# Fitting a minibinder to an ArsR family regulator

A tryptophan sits on a helix of the target, among leucine, valine and tyrosine side chains, offering a broad ring for nonpolar contact. The target is a DNA-binding transcriptional regulator of the ArsR family, and the binder is a 64-residue protein with three helices.

Target sequence: MLTTTFGALADPTRLAIVSRLSRGEATMGELAEPHRITLPAMTKHVGVLVDAGLVTRRKVGRMVVCTIRPEAFSEVEEWLGDLTSYWNSTVDRLEELLRGGGDGHRGQD

Starting binder: MSKEEKLEKFIEYLLRPGVIVPPEEAATFLNGLNVSLEELLEARAEFNETAELIREYSREIRSQ

Predicted structure:
Amino acid sequence: MLTTTFGALADPTRLAIVSRLSRGEATMGELAEPHRITLPAMTKHVGVLVDAGLVTRRKVGRMVVCTIRPEAFSEVEEWLGDLTSYWNSTVDRLEELLRGGGDGHRGQD
Amino acid sequence: MSKEEKLEKFIEYLLRPGVIVPPEEAATFLNGLNVSLEELLEARAEFNETAELIREYSREIRSQ
Repeated sequence: MLTTTFGALADPTRLAIVSRLSRGEATMGELAEPHRITLPAMTKHVGVLVDAGLVTRRKVGRMVVCTIRPEAFSEVEEWLGDLTSYWNSTVDRLEELLRGGGDGHRGQD
Repeated sequence: MSKEEKLEKFIEYLLRPGVIVPPEEAATFLNGLNVSLEELLEARAEFNETAELIREYSREIRSQ
């Protein structure tokens, strides 16, 4: 689901994981090294991505290899474009209200 | 509730499946969470940056 996708990716570490995996598969250790986090912490991040259907993982010997699921991203570009427009319009209106100009005195957006 | 929790709830509210929330309703919901203007503007910048990165990575993945 696209809302699950955004939630899974709205984290700097998980975005960096997806960025790395978009260039090819990687082991859990290879993903953890640049972020200077423990392997259990990286396992949690990858777990969120797997649960969202964005990444798959498999064991190869003692290693866990992670791979992007490209089909999960097929609708993302168009959806995020629409969401970004909607989000910016919403925030613009809230900014007007929160600045105290939203008393309706001007009668404009 | 923390800033992060407030904004997470707001994003979940906006992104409910099968629902398009008008900006006025979204504004009302956010005000109910007592989000400050500074928090809102910071969240806008973070959201836009995140969304652009996701779109960029999606393009990269699709071009494989």

All structures and binding outcomes here are computed predictions, with no measured affinities behind them.

The tryptophan is target W87. The binder's first and third helices flank it, and the long third helix also runs past target F6, F73 and E77. Each step makes several replacements in the reference, the best design so far, and is compared with it. Replacements are always in the binder, and target residues are labelled as such.

## Step 1: L30M, T50R, Y57H, R59N

With L30M, T50R, Y57H and R59N, predicted affinity is about unchanged. M30 keeps the contact with target L94, and H57 stays against target L15 and S19. Neutral N59 gives up the salt bridge to target E77, while R50 leaves target F6 and hydrogen-bonds to the backbone of target A10. Gains and losses may cancel. The starting design remains the reference.

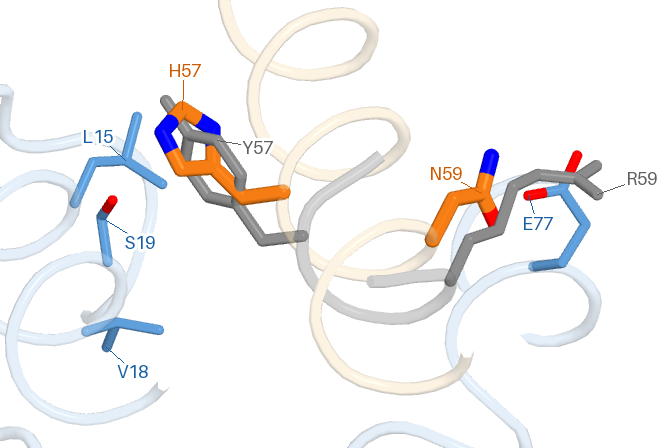
Y57H and R59N near target L15, S19 and E77, with old side chains gray, new ones orange and target residues blue. The close-ups each come from a single predicted structure, whose polar contacts are dashed; the text follows the consensus of the predictions, so the two can differ.

## Step 2: L15F, A45E

L15F and A45E leave predicted affinity essentially level. In the first helix, F15 keeps target L83 and trades target T3 for Y86 and W87. Position 45 has no lasting contact either way, and binder R44 loses its salt bridge to target E95. The added aromatic contact brings no net benefit, and neither replacement is kept.

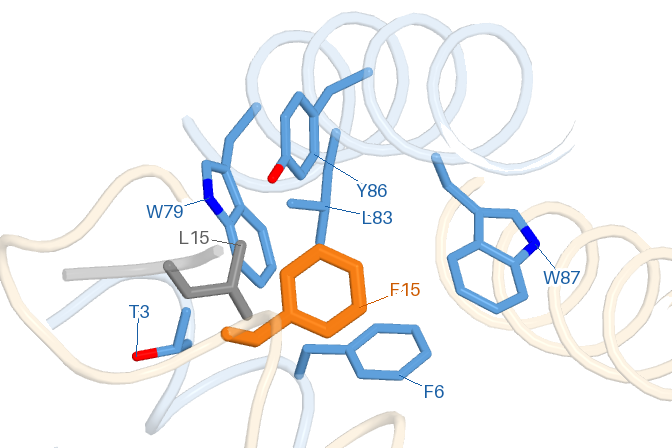
L15F beside target T3, L83, Y86 and W87.

## Step 3: E8I, P23D, N34G, A43M

E8I, P23D, N34G and A43M give a better predicted binder. I8 reaches target F6 and G7, where glutamate made no stable contact. In the second helix, D23 adds a salt bridge to target R93, which proline could only lean against. M43 rests on target W87, which alanine hardly reached, while G34 sits in a loop off the interface. Both charge pairing and nonpolar burial may contribute. All four replacements enter the reference.

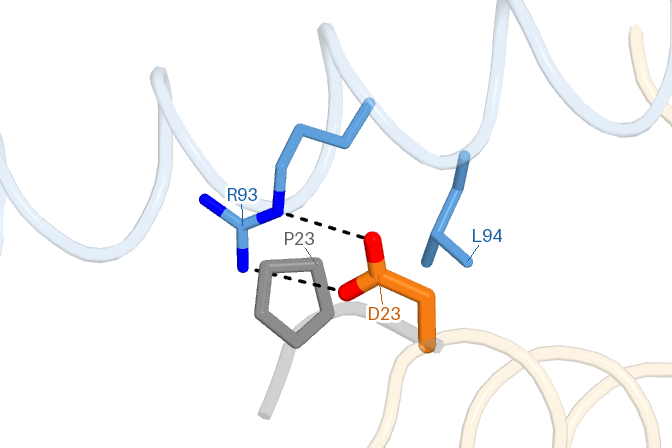
P23D near target R93 and L94, with the old binder laid onto the new pose.

## Step 4: F10H, L37Q, I54K, S58F

Predicted affinity is much lower with F10H, L37Q, I54K and S58F. The complex cannot be placed reliably, so only the old contacts guide us. F10 lay against target W87 and L94, L37 reached target L98, and I54 met target F6, L9 and L80. Polar side chains probably suit these oily surfaces poorly, and F58 may crowd target F73. The reference stands.

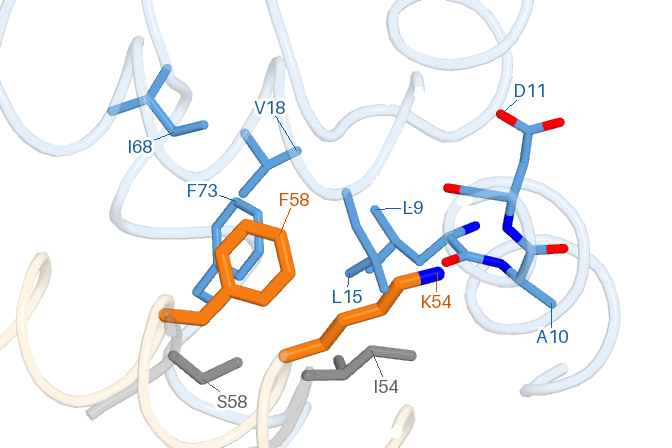
S58F and I54K near target L9, L15 and F73, with the variant laid onto the earlier design's pose.

## Step 5: E4Q, Y57L

The pair E4Q and Y57L makes a much better predicted binder. Q4 grazes target A10, where glutamate had no regular partner. In the third helix, Y57 touched target L15 and S19, whereas L57 meets V18 and S19. Nearby, binder S58 regains a hydrogen bond to the backbone of target F73. The smaller leucine may let the helix seat better, though its effect cannot be separated from that of Q4. Both are carried forward.

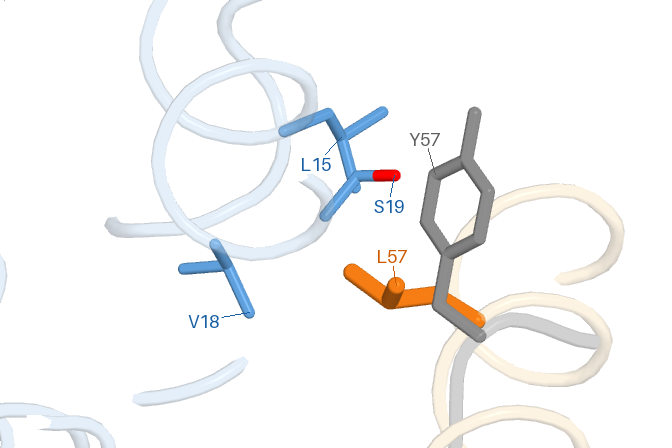
Y57L beside target L15, V18 and S19.

## Step 6: D23R, L40D

After D23R and L40D, predicted affinity is far lower. No dependable arrangement of the complex emerges. D23 paired with target R93, so arginine would bring like charges together. L40 touched target V91, a poor partner for a carboxylate. Either mismatch could be responsible, and both replacements are dropped.

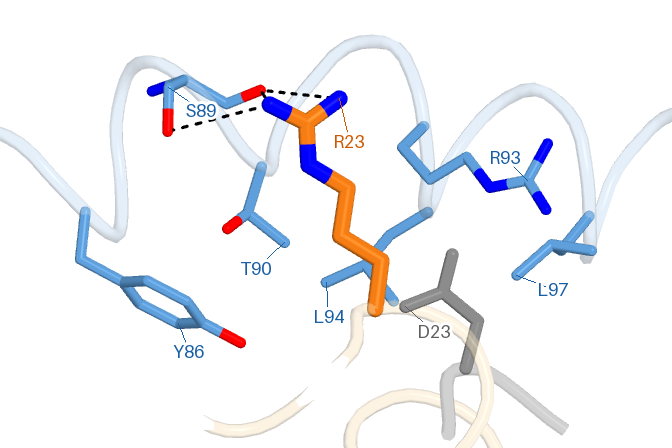
D23R near target T90, R93 and L94.

## Step 7: A51W, S58F, E60Q, I61T

A51W, S58F, E60Q and I61T yield a much poorer predicted binder. W51 gains contact with target F6, V76 and L80, but binder I54 loses target F6 and L80. F58 forfeits the hydrogen bond to the backbone of target F73. Q60 hydrogen-bonds to target S22, yet T61 largely vacates the patch of target S22, I68, P70 and F73 that isoleucine filled. The large rings may disturb the fit of their neighbours. The reference is unchanged.

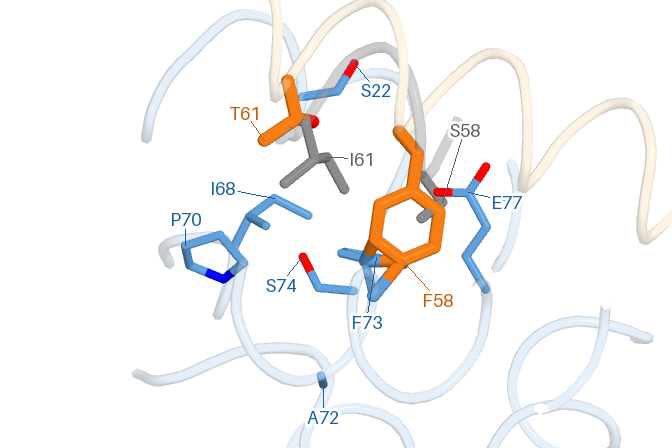
S58F and I61T near target S22, I68, P70 and F73.

## Step 8: F10V, Q64Y

F10V with Q64Y lowers predicted affinity sharply. V10 still touches target W87 but no longer reaches L94, and binder L7 and I11 also lose target W87. At the chain's end, Y64 lacks the hydrogen bond that glutamine made to the backbone of target S22. Valine may be too small to support the cluster around the tryptophan. Neither replacement is kept.

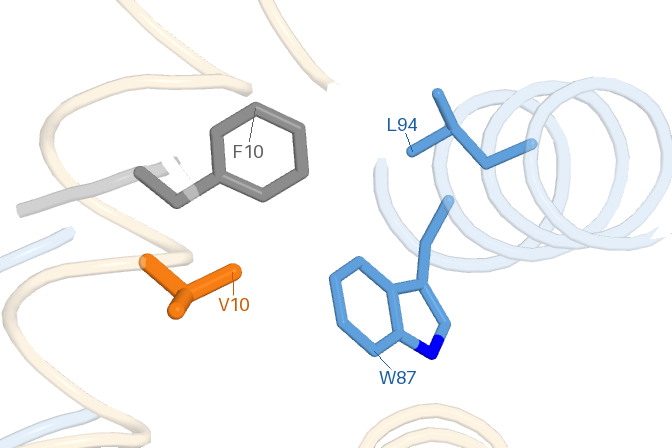
F10V beside target W87 and L94.

## Step 9: I11G, L40G

The variant with I11G and L40G is a far poorer predicted binder. Its position on the target is uncertain. I11 contacted target W87 and L40 contacted target V91, and glycine has no side chain to offer either. It also tends to destabilize helices, so the binder's own fold may suffer. The reference stands.

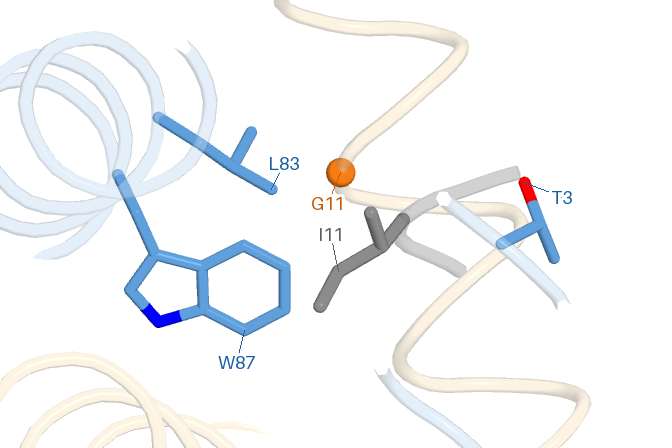
I11G near target T3, L83 and W87.

## Step 10: I11F, F47L

With I11F and F47L, predicted affinity is much lower. F11 spreads from target W87 onto F6 and L83, while L47 keeps target F6 and W87 but loses L83 and T84. Moving the aromatic ring from the third helix to the first preserves nonpolar character, which suggests that shape matters here too. The pair is discarded.

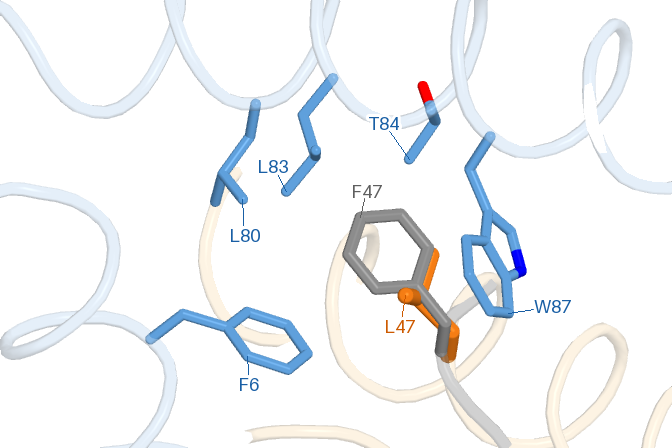
F47L among target F6, L83, T84 and W87.

## Step 11: L15A, L53K

Predicted affinity is higher with L15A and L53K. Binder A15 keeps target L83 and releases Y86. K53 touches target L15 as leucine did, plausibly through its hydrocarbon stem. The backbone of binder V21 now hydrogen-bonds to target Y86, and binder F47 reaches target L80, although some contacts with target T90 and L94 disappear. A small shift in seating may explain the gain. This design becomes the reference.

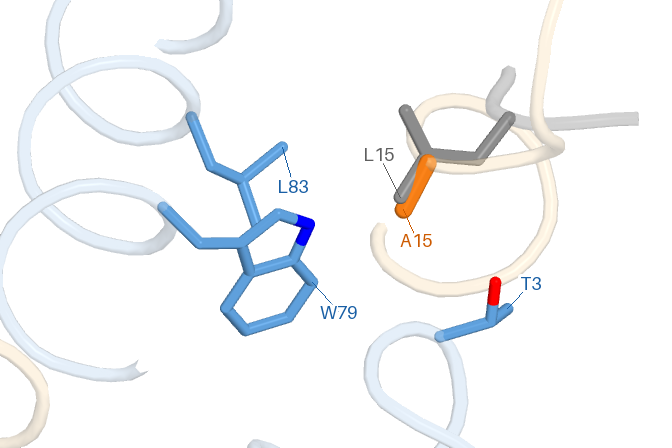
L15A near target T3, W79 and L83, with the old binder laid onto the new pose.

## Step 12: E12Y, I20Q, F47D, I54W

E12Y, I20Q, F47D and I54W produce a much poorer predicted binder. The complex has no trustworthy geometry. E12 and I20 only skimmed the target, but F47 sat among target F6, L80, L83, T84 and W87, where a charge would be costly to bury. Tryptophan may also overfill the space I54 occupied by target F6, L9 and L80. None is retained.

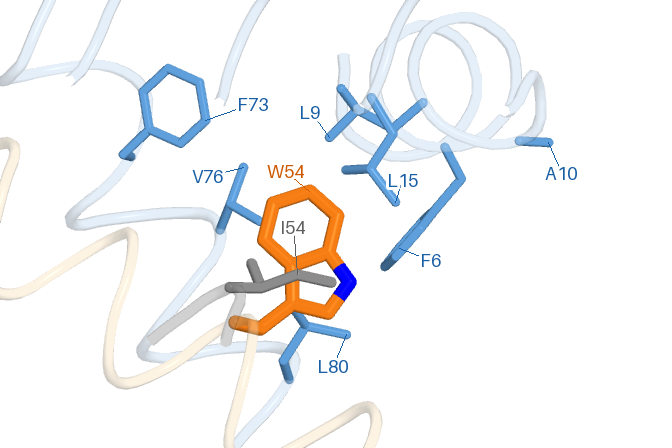
I54W among target F6, L9 and L80.

## Step 13: A15L, T50S, R55Y, L57Y

Predicted affinity drops steeply with A15L, T50S, R55Y and L57Y. Binder L15 regains target Y86, while the hydrogen bond from binder V21 to that tyrosine disappears. S50 loses target F6. Y55 hydrogen-bonds to the backbone of target G81 but cannot replace arginine's salt bridge to target E77. Y57 keeps the same neighbours as leucine. Two replacements reverse earlier ones, but the blame cannot be divided. The reference stays.

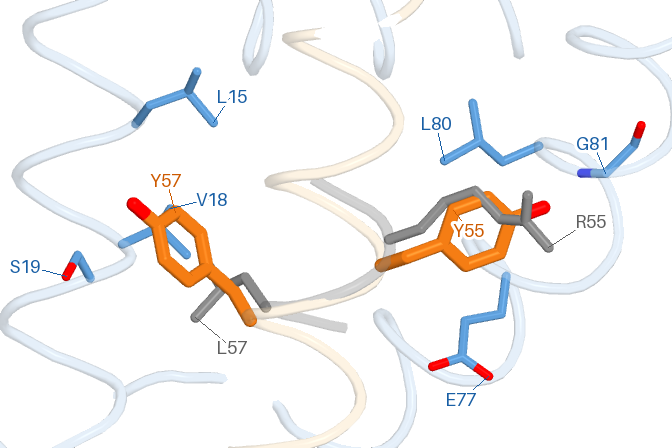
R55Y and L57Y near target V18, S19, E77 and G81.

## Step 14: E12T, L41R, S58L, R59K

A far poorer predicted binder results from E12T, L41R, S58L and R59K. Position 12 remains marginal. R41 turns leucine's contact with target E95 into a salt bridge, but lies near the like charge of target R99. K59 loses target E77. L58 touches target F73, V76 and E77 as serine did, though its bulk may strain the fit. The variant is set aside.

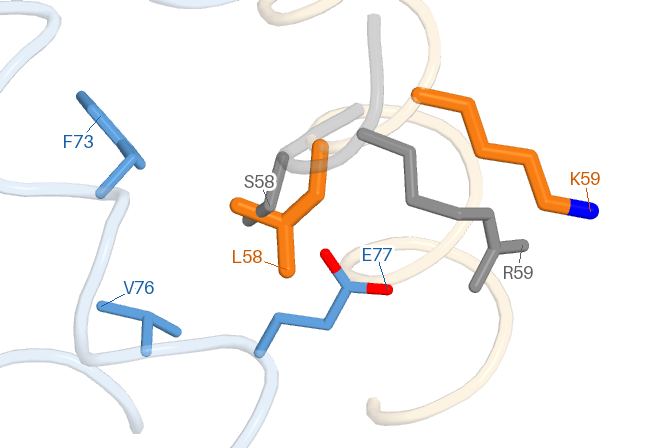
S58L and R59K beside target F73, V76 and E77.

## Step 15: E12K, R44K

For E12K with R44K, predicted affinity is lower. K12, like the glutamate, only brushes the target. K44 retains target V91 and the salt bridge to D92, but loses target W87 and the bridge to E95. Arginine's broad guanidinium group seems better able to span both acids. The reference is kept.

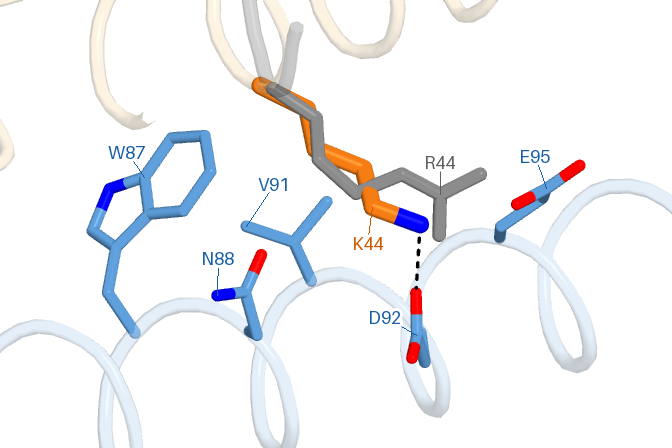
R44K near target W87, V91, D92 and E95.

## Step 16: K53N, R55K

K53N and R55K give a poorer predicted binder. N53 still touches target L15. K55, however, only grazes target L80 and T84, giving up arginine's salt bridge and backbone hydrogen bond to target E77. Keeping the charge does not keep these interactions, which may explain the decline. Both replacements are dropped.

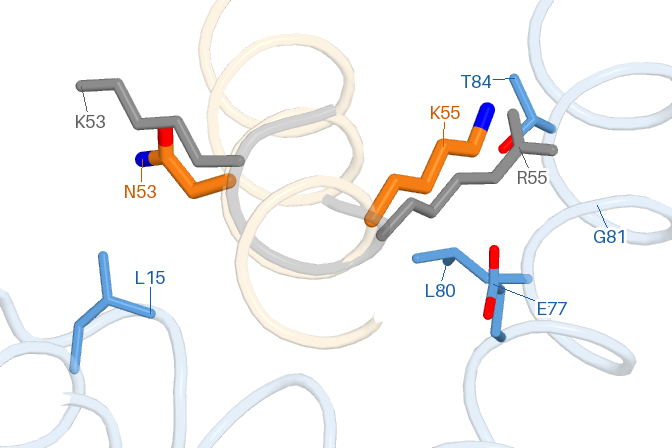
R55K and K53N near target L15, E77, L80 and T84.

## Step 17: F10Y, L57F

Predicted affinity is much lower for F10Y with L57F. Y10 keeps the contact with target W87. F57 leaves target L15, keeps V18 and S19, and extends to S22, I68 and F73, while binder R62 loses target F73. The contacts do not clearly explain so large a loss, though crowding or a poorly placed hydroxyl is possible. The reference holds.

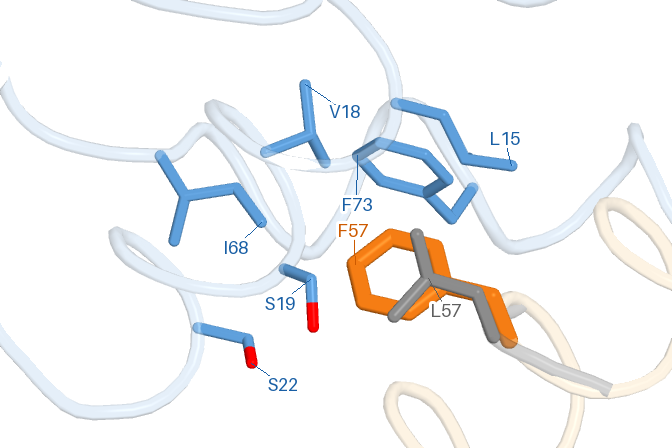
L57F among target V18, S19, S22, I68 and F73.

## Step 18: E12K, D23E

Combining E12K and D23E makes a poorer predicted binder. K12 remains peripheral. E23 keeps the salt bridge to target R93 and adds target L94 and L97, while binder L7, I8 and A15 lose contacts. The longer acid may shift the binder, but E12K also appears in step 15 and could contribute to both declines. Neither is adopted.

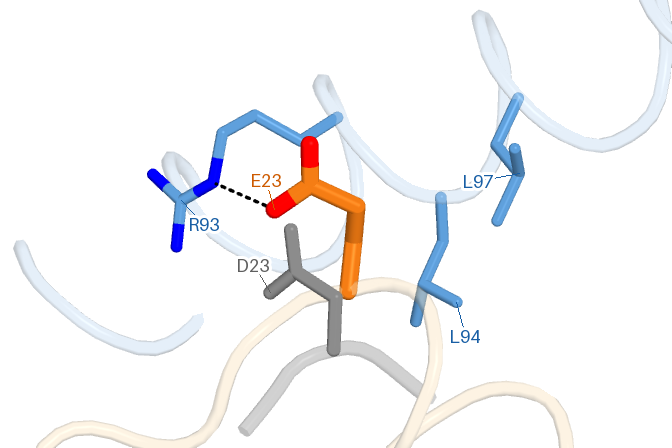
D23E beside target R93, L94 and L97.

## What this target wants from a binder

The best design is that of step 11, carrying E4Q, E8I, L15A, P23D, N34G, A43M, L53K and Y57L. It is a much better predicted binder than the start, and its interface is modelled with confidence.

Final binder: MSKQEKLIKFIEYLARPGVIVPDEEAATFLNGLGVSLEELLEMRAEFNETAEKIRELSREIRSQ

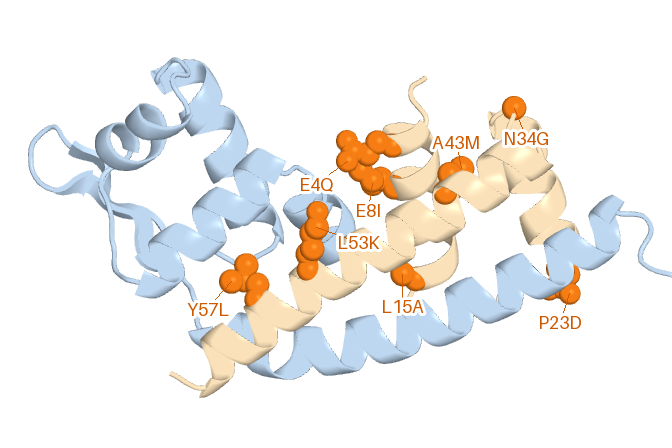
The whole final complex, with the target pale blue, the binder pale orange and side chains that differ from the start as orange spheres.

Because replacements come in groups, preferences at single positions are inferences. The predictions favor a fitted nonpolar core, with binder F10, I11, M43 and F47 around target W87, I8 and I54 against target F6, and L40 against target V91. At the end of the third helix, they favor leucine at 57 by target V18 and isoleucine at 61 by target I68 and F73. Small residues suit positions 51 and 58, and alanine serves at 15.

Around this core, the predictions favor matched charges: aspartate at 23 for target R93, arginine at 44 for target D92 and E95, and arginine at 55 for target E77, which binder R59 and R62 also engage. They disfavor charges or glycine in the nonpolar core, bulky side chains at 58, and lysine in place of the arginines at 44 and 55.